The binder covers a mostly helical patch on its target, a carrier domain-containing protein, where acidic side chains lie beside exposed leucine and valine. The binder itself is a 91-residue minibinder that meets this surface with two helices.

Target sequence: MGLDTVEIILRTEETFAIDLPDSDCAQVRTVGDLYRLVLEKLSLPYQPATETEAIPTAHNRSRLRTVTPFDFTTPDVWLTLKALIIDQLQVKDSEVHEQATFIHDLGCD

Starting binder sequence: HHHHPPSPGNQARIRVLERERRPVKAIIMALLREKKGIFREYQRLMAGASGEADARAIRADYERKMDAVLARIAPYKRIDGRFRAQIRALQ

Modelled complex:
């Protein structure tokens, strides 16, 4: 149980106003696992992160500025979670994708 | 780093660093538990909020408490970060 893992989970709960019990988090190994778990808790449909990443950054930034906890869309969840992970782990934007493992690919403690 | 086991000498140095890191990590974990408590109290109060002024006051108090606990965490996070960097360099 590393500090990065604890902090990412806590920040995710705070950001999305959801509960992430240990039993759910035990199954989280990749960024995509956490992304899908958040979508499930928010009752949002899954959409591959690659579809969100195909939209120009300027448009995606505009959406983030207008989002409230009750207005999250699936792209909002991805972009918000990605920004959180980049901030926490100090990794590059290009390193954060659904298949990236927290421990091995992102150096999560 | 992740695909190469450290040398026996580096393994021993990592064990020393992890032992020295442990009390700092424990302090951070305790503060993170306080942070979670602040968030859960905020959620409970917001669920019972009576009007916009009440909700605004609850949020302001939450933000002050959150800023304070994060400020308490920051110096220990810097110390722990130095341990993590030293360990990573040996792997």
């Amino acid at each position: 149980m590393g500090l990065d893992t604890v902090e990412i989970i806590l920040r995710t709960e705070e950001t999305f106003a959801i509960d992430l019990p240990d039993s759910d988090c035990a199954q989280v190994r990749t960024v995509g696992d956490l992304y899908r778990l958040v979508l499930e808790k928010l009752s949002l449909p899954y959409q591959p992160a690659t579809e969100t990443e195909a939209i120009p950054t300027a448009h995606n930034r505009s959406r983030l500025r207008t989002v409230t906890p009750f207005d999250f869309t699936t792209p909002d969840v991805w972009l918000t979670l990605k920004a959180l992970i980049i901030d926490q782990l100090q990794v590059k934007d290009s390193e954060v994708h659904e298949q990236a493992t927290f421990i091995h690919d992102l150096g999560c403690d | 780093h992740h695909h190469h086991p450290p040398s026996p000498g580096n393994q021993a140095r990592i064990r020393v660093l992890e032992r020295e890191r442990r009390p700092v990590k424990a302090i951070i974990m305790a503060l993170l538990r306080e942070k979670k408590g602040i968030f859960r109290e905020y959620q409970r109060l917001m669920a019972g909020a009576s009007g916009e002024a009440d909700a605004r006051a609850i949020r302001a108090d939450y933000e002050r408490k959150m800023d304070a606990v994060l400020a308490r965490i920051a110096p220990y996070k810097r110390i722990d970060g130095r341990f993590r960097a030293q360990i990573r360099a040996l792997q």

At the start, K25, I28, M29 and L32 on the binder's first helix cover a hydrophobic strip made of target L3, V6 and L10. Farther along, binder K35, K36 and R40 form salt bridges around target E13, E14 and D19. From the second helix, K77 pairs with target E7 and R84 with target D4.

Every structure and every effect on binding described here comes from computation, with no experiment behind it. Each variant is built on the current lead, the best design so far, and compared with it.

## K77R

Swapping lysine for arginine on the binder's second helix, K77R, gives a poorer predicted binder. K77 both lies against target E7 and forms a salt bridge with it. Arginine keeps the bridge but loses the packing, which suggests that shape matters here as well as charge.

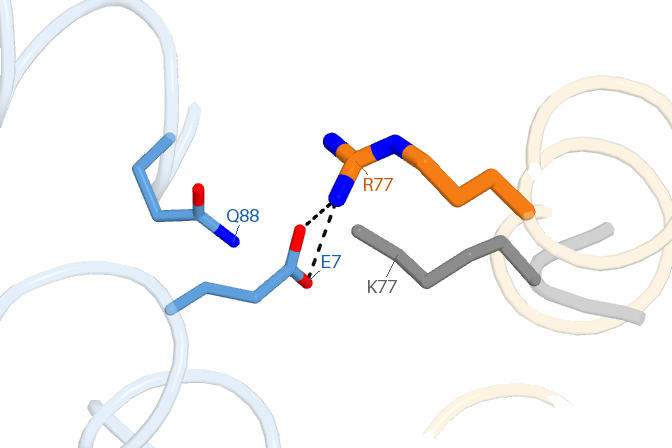
The K77R swap, with the old side chain in gray, the new one in orange, and target E7 and Q88 in blue. Each close-up shows one of several predicted models, with close polar atoms joined by dashes; the text follows the consensus of the predictions, so the two can differ.

## K77E

K77E reverses the charge at the same position, and the predicted effect is negative. The attraction to target E7 gives way to neighboring carboxylates, which probably repel each other.

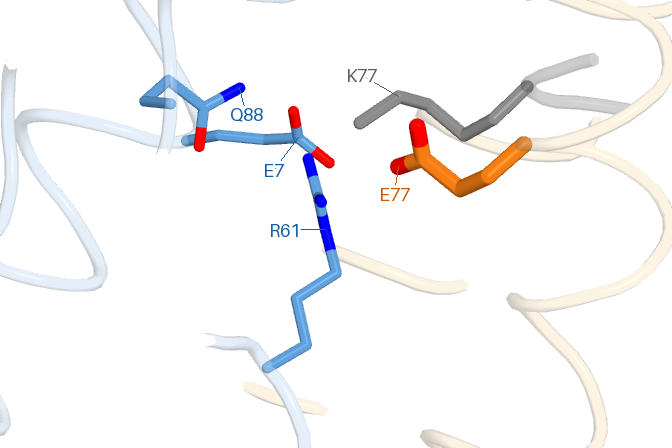
Binder K77E with target E7, R61 and Q88.

## K36E

On the first helix, K36E is predicted to diminish binding. Glutamate still rests against target L10, as the lysine does, but it cannot form the salt bridge with target E13. The binder also shifts its position, and its K25 picks up a bridge to target D109, apparently too little to compensate.

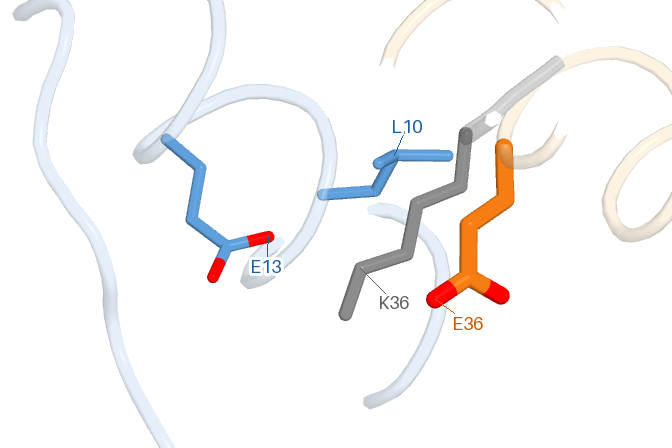
Binder K36E beside target L10 and E13.

## K25L

The K25L variant ranks about level with the starting design, so the swap is not kept. Either side chain at this first-helix position touches target L3, while binder M29 loses its own contact with that residue in the variant. The hydrocarbon stem of lysine may already supply what leucine has to offer.

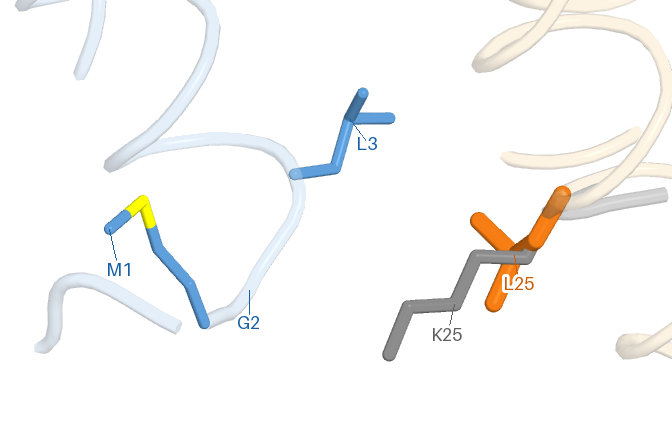
Binder K25L with target M1, G2 and L3.

## K77M

With K77M, the design ranks far lower. Methionine is long and flexible like lysine, but has no charge to pair with target E7. Losing that salt bridge is a plausible cause, although the variant cannot be placed reliably on the target, so its new contacts are unknown.

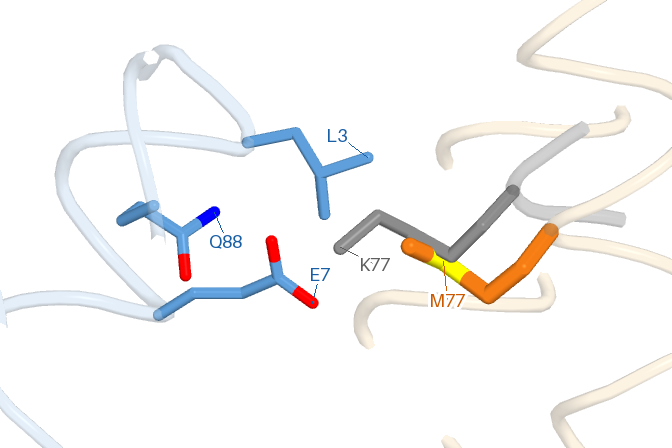
Binder K77M with target L3, E7 and Q88.

## K36H/R84Q

K36H/R84Q changes a residue on each helix, and the result is a poorer predicted binder. H36 lies against target L10 and E13 and hydrogen-bonds to target E13 and E14, but the lysine's salt bridge is gone. Q84 only grazes target D4, the arginine's former charge partner.

Packing also disappears between binder L32 and target L10, and between binder K77 and target E7. Giving up positive charge against an acidic surface is a likely cost, though the blame cannot be divided between the swaps.

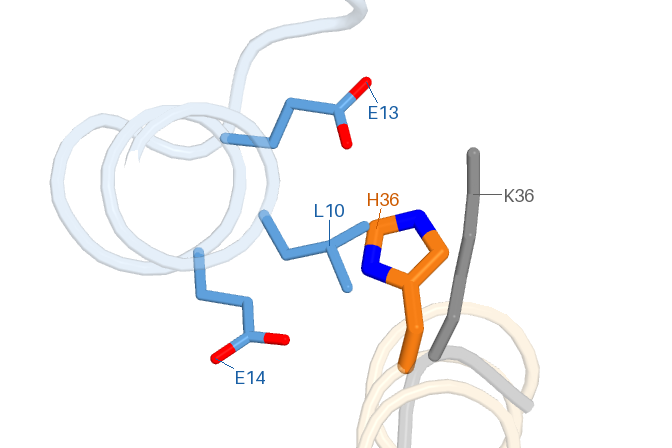
The K36H swap with target L10, E13 and E14.

## K77S

K77S puts a small polar residue on the second helix, and the predicted effect is strongly negative. Serine makes no lasting contact with the target, leaving target E7 without the lysine's packing or charge. A hydrogen bond appears between binder Y62 and the backbone of target R65 but does not rescue the variant. Taken together, the swaps at position 77 suggest a need for lysine's combination of reach, charge and shape.

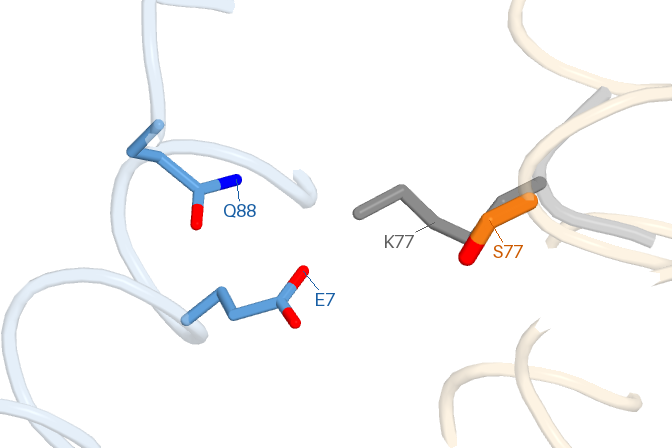
Binder K77S with target E7 and Q88.

## R84P

R84P is predicted to diminish binding sharply. It removes the arginine that pairs with target D4, and no dependable bound arrangement emerges. Proline also lacks the backbone NH that helical hydrogen bonding needs, so it may distort the second helix as well.

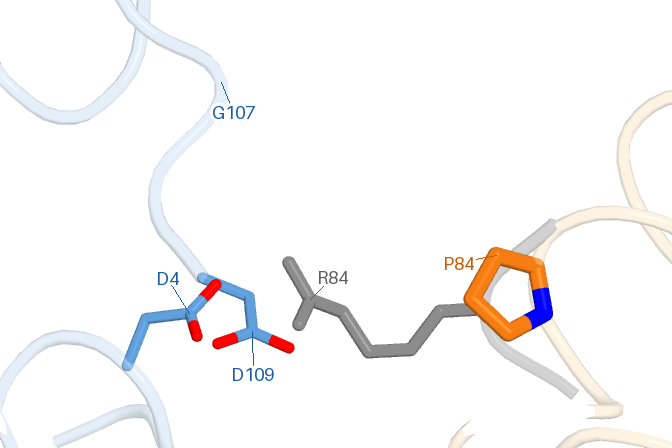
Binder R84P with target D4, G107 and D109.

## L32F

L32F enlarges a hydrophobic side chain on the first helix, and the variant ranks higher. Leucine touches target E7 and L10; phenylalanine keeps those contacts and extends to target L3 and V6. The broad ring probably buries more of the hydrophobic strip, outweighing the loss of packing between binder K77 and target E7. This variant replaces the starting design as the current lead.

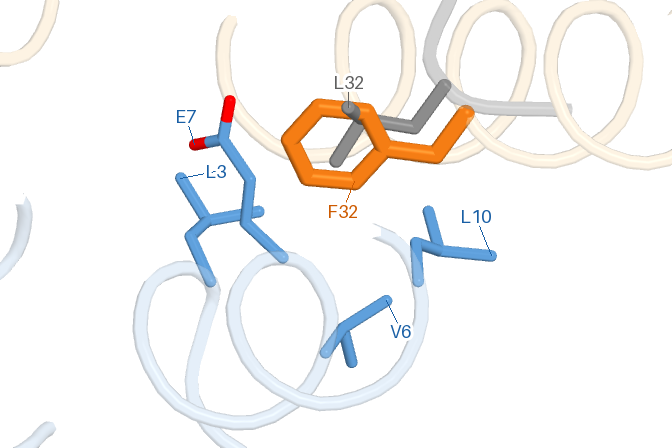
Binder L32F with target L3, V6, E7 and L10.

## Y62L

On the second helix, Y62L leaves predicted binding essentially unchanged. In the current lead the tyrosine leans on V67 in a target loop, whereas leucine finds no consistent partner. Binder F32 also loses touch with target L3. Neither contact seems decisive, and Y62 stays.

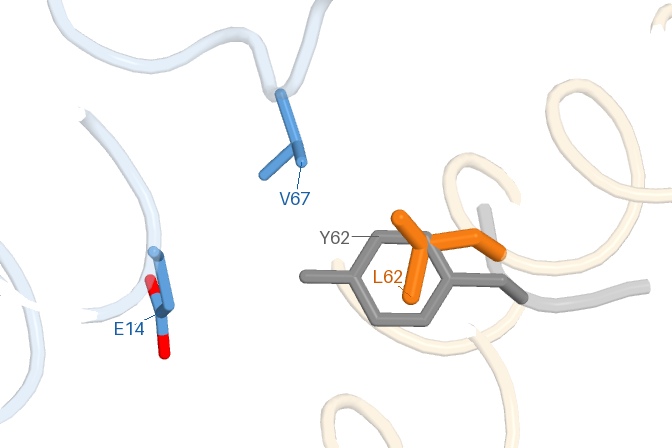
Binder Y62L with target E14 and V67.

## Q43L/L70F

The paired swaps Q43L/L70F are predicted to boost binding. On the first helix, Q43 only brushes target A17, while leucine settles against this small nonpolar loop residue. Position 70, on the second helix, has no sustained contact with the target before or after.

Nearby, binder F39 gains contact with target A17, and binder K36 adds packing with target E13 and a hydrogen bond to the backbone of target L20. Binder R40 loses its bridge to target E13. A closer fit along the loop could explain the gain, but neither swap is tested alone and F70 may contribute indirectly. Both join F32 in the current lead.

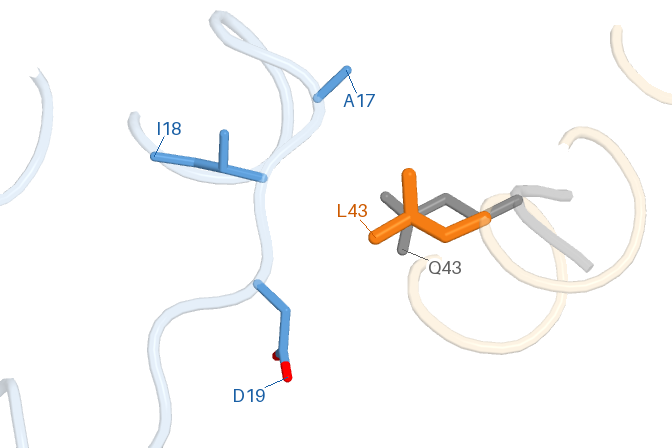
The Q43L swap with target A17, I18 and D19.

## F32Y/K36E

F32Y/K36E, with both swaps on the first helix, is a far poorer predicted binder. In the current lead, F32 covers the hydrophobic strip, while K36 pairs with target E13 and D19 and reaches the backbone of target L20. The variant has no trustworthy placement to compare with this. Tyrosine may push a hydroxyl into a nonpolar site, and glutamate would face acidic neighbors, but their effects cannot be separated.

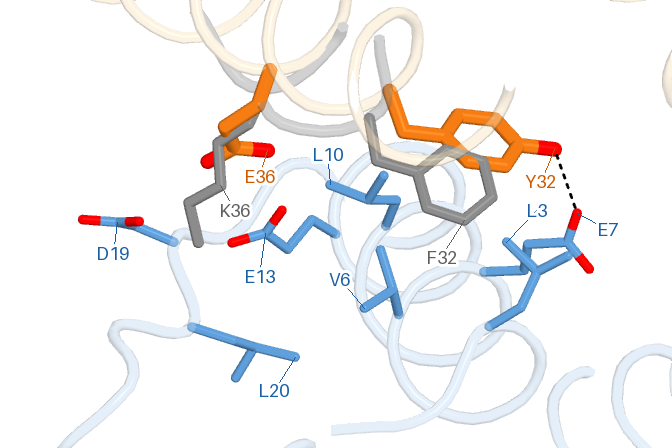
Binder F32Y/K36E with target L3, V6, E7, L10, E13, D19 and L20.

## F32V/K36E

F32V/K36E combines the same charge reversal with a smaller residue at position 32, and it ranks far below the current lead. Again the bound position is uncertain. Valine is probably too short to cover the surface that phenylalanine does. Because K36E is unfavorable by itself in the starting design, neither double variant shows what its swap at position 32 would do alone.

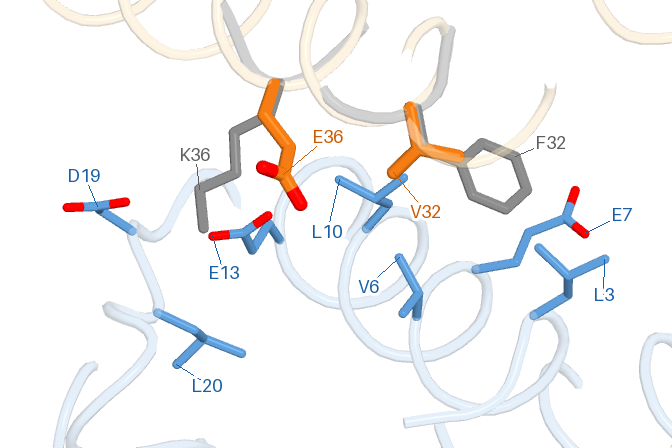
F32V/K36E laid onto the earlier design's pose, with target L3, V6, E7, L10, E13, D19 and L20.

## K35R

For K35R on the first helix, the predicted effect is positive. Lysine pairs with target E14, whereas arginine bridges to both E7 and E14 and lies against target L10 between them. Its longer side chain and broad charged tip seem well suited to spanning these glutamates, even though binder F32 loses contact with target L3. The same exchange ranks lower at position 77, so its value appears to depend on local geometry. R35 is carried into the current lead.

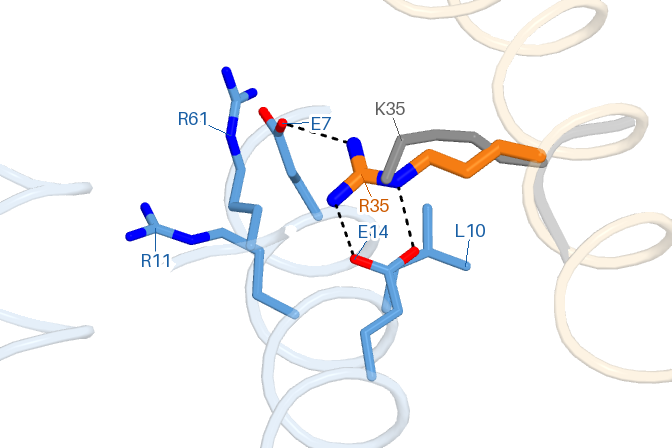
Binder K35R with target E7, L10, R11, E14 and R61.

## H1R

At the binder's N-terminus, H1R makes no appreciable difference to the ranking and is not adopted. Histidine has no regular partner on the target, while arginine forms a salt bridge with target E95. An exposed bridge from a presumably mobile loop may gain too little to repay the cost of holding that loop still.

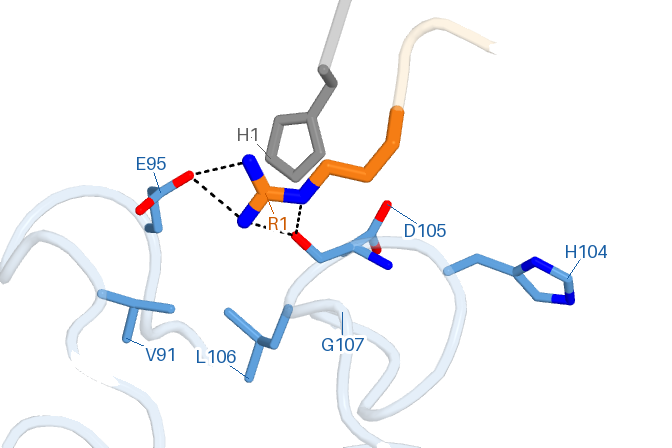
Binder H1R with target V91, E95 and H104 through G107.

## H1Y

An aromatic swap at the same spot, H1Y, has a neutral predicted effect. Like histidine, tyrosine makes no persistent contact with the target, so its ring probably has little to contribute. The current lead keeps H1.

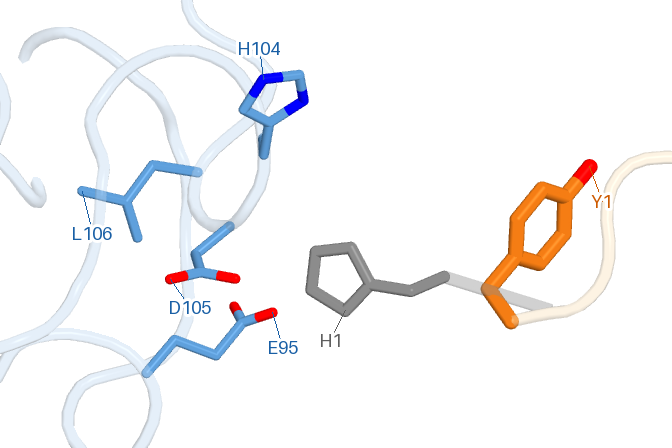
Binder H1Y with target E95, H104, D105 and L106.

## R84K

Back on the second helix, R84K ranks about the same as the current lead. Lysine preserves the salt bridge with target D4, and binder F32 regains contact with target L3. Either positive side chain appears to serve here, and R84 is retained.

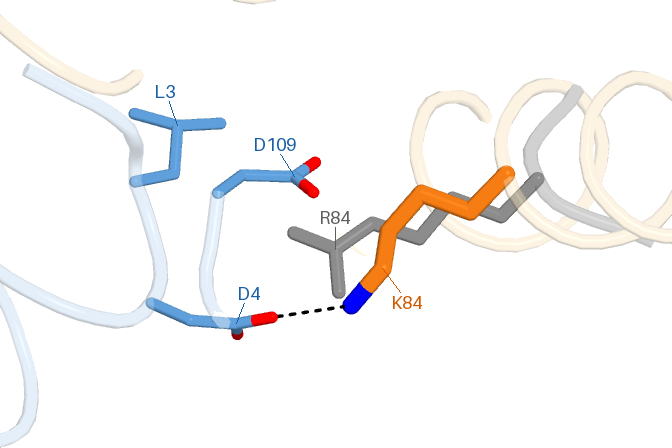
Binder R84K with target L3, D4 and D109.

## What this target wants from a binder

The best design overall is L32F/K35R/Q43L/L70F. It is a far better predicted binder than the starting design, and its interface is modelled with confidence.

Final binder sequence: HHHHPPSPGNQARIRVLERERRPVKAIIMALFRERKGIFREYLRLMAGASGEADARAIRADYERKMDAVFARIAPYKRIDGRFRAQIRALQ

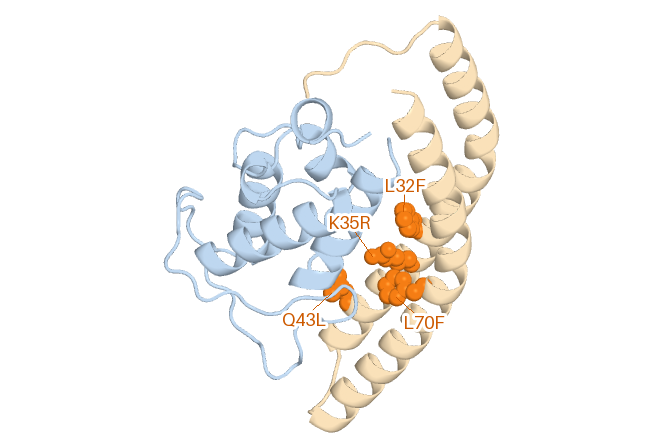
The final complex, with the target in pale blue, the binder in pale orange, and side chains that differ from the start as orange spheres.

The predictions favor a first helix that covers the target's exposed nonpolar residues. Binder K25, I28 and M29 gather around target L3, and phenylalanine at position 32 does better than leucine over target V6, E7 and L10. Binder F39 and L43 extend the interface to the loop around target A17, though the evidence for L43 comes only in company with F70. From the second helix, M66 rests against target E14.

Around this core, the predictions favor positive side chains matched to each acidic partner. That means arginine at binder position 35 for target E7 and E14, lysine at 36 for target E13, lysine at 77 for target E7, and either arginine or lysine at 84 for target D4. Binder R40, never varied here, pairs with target D19.

They disfavor glutamate at binder position 36, every tested replacement for K77, proline at 84, and the loss of positive charge at 36 and 84 together. The swaps tried at positions 1, 25 and 62 change little. The predicted gains come with fuller nonpolar coverage and well-placed positive charge along the main helical patch.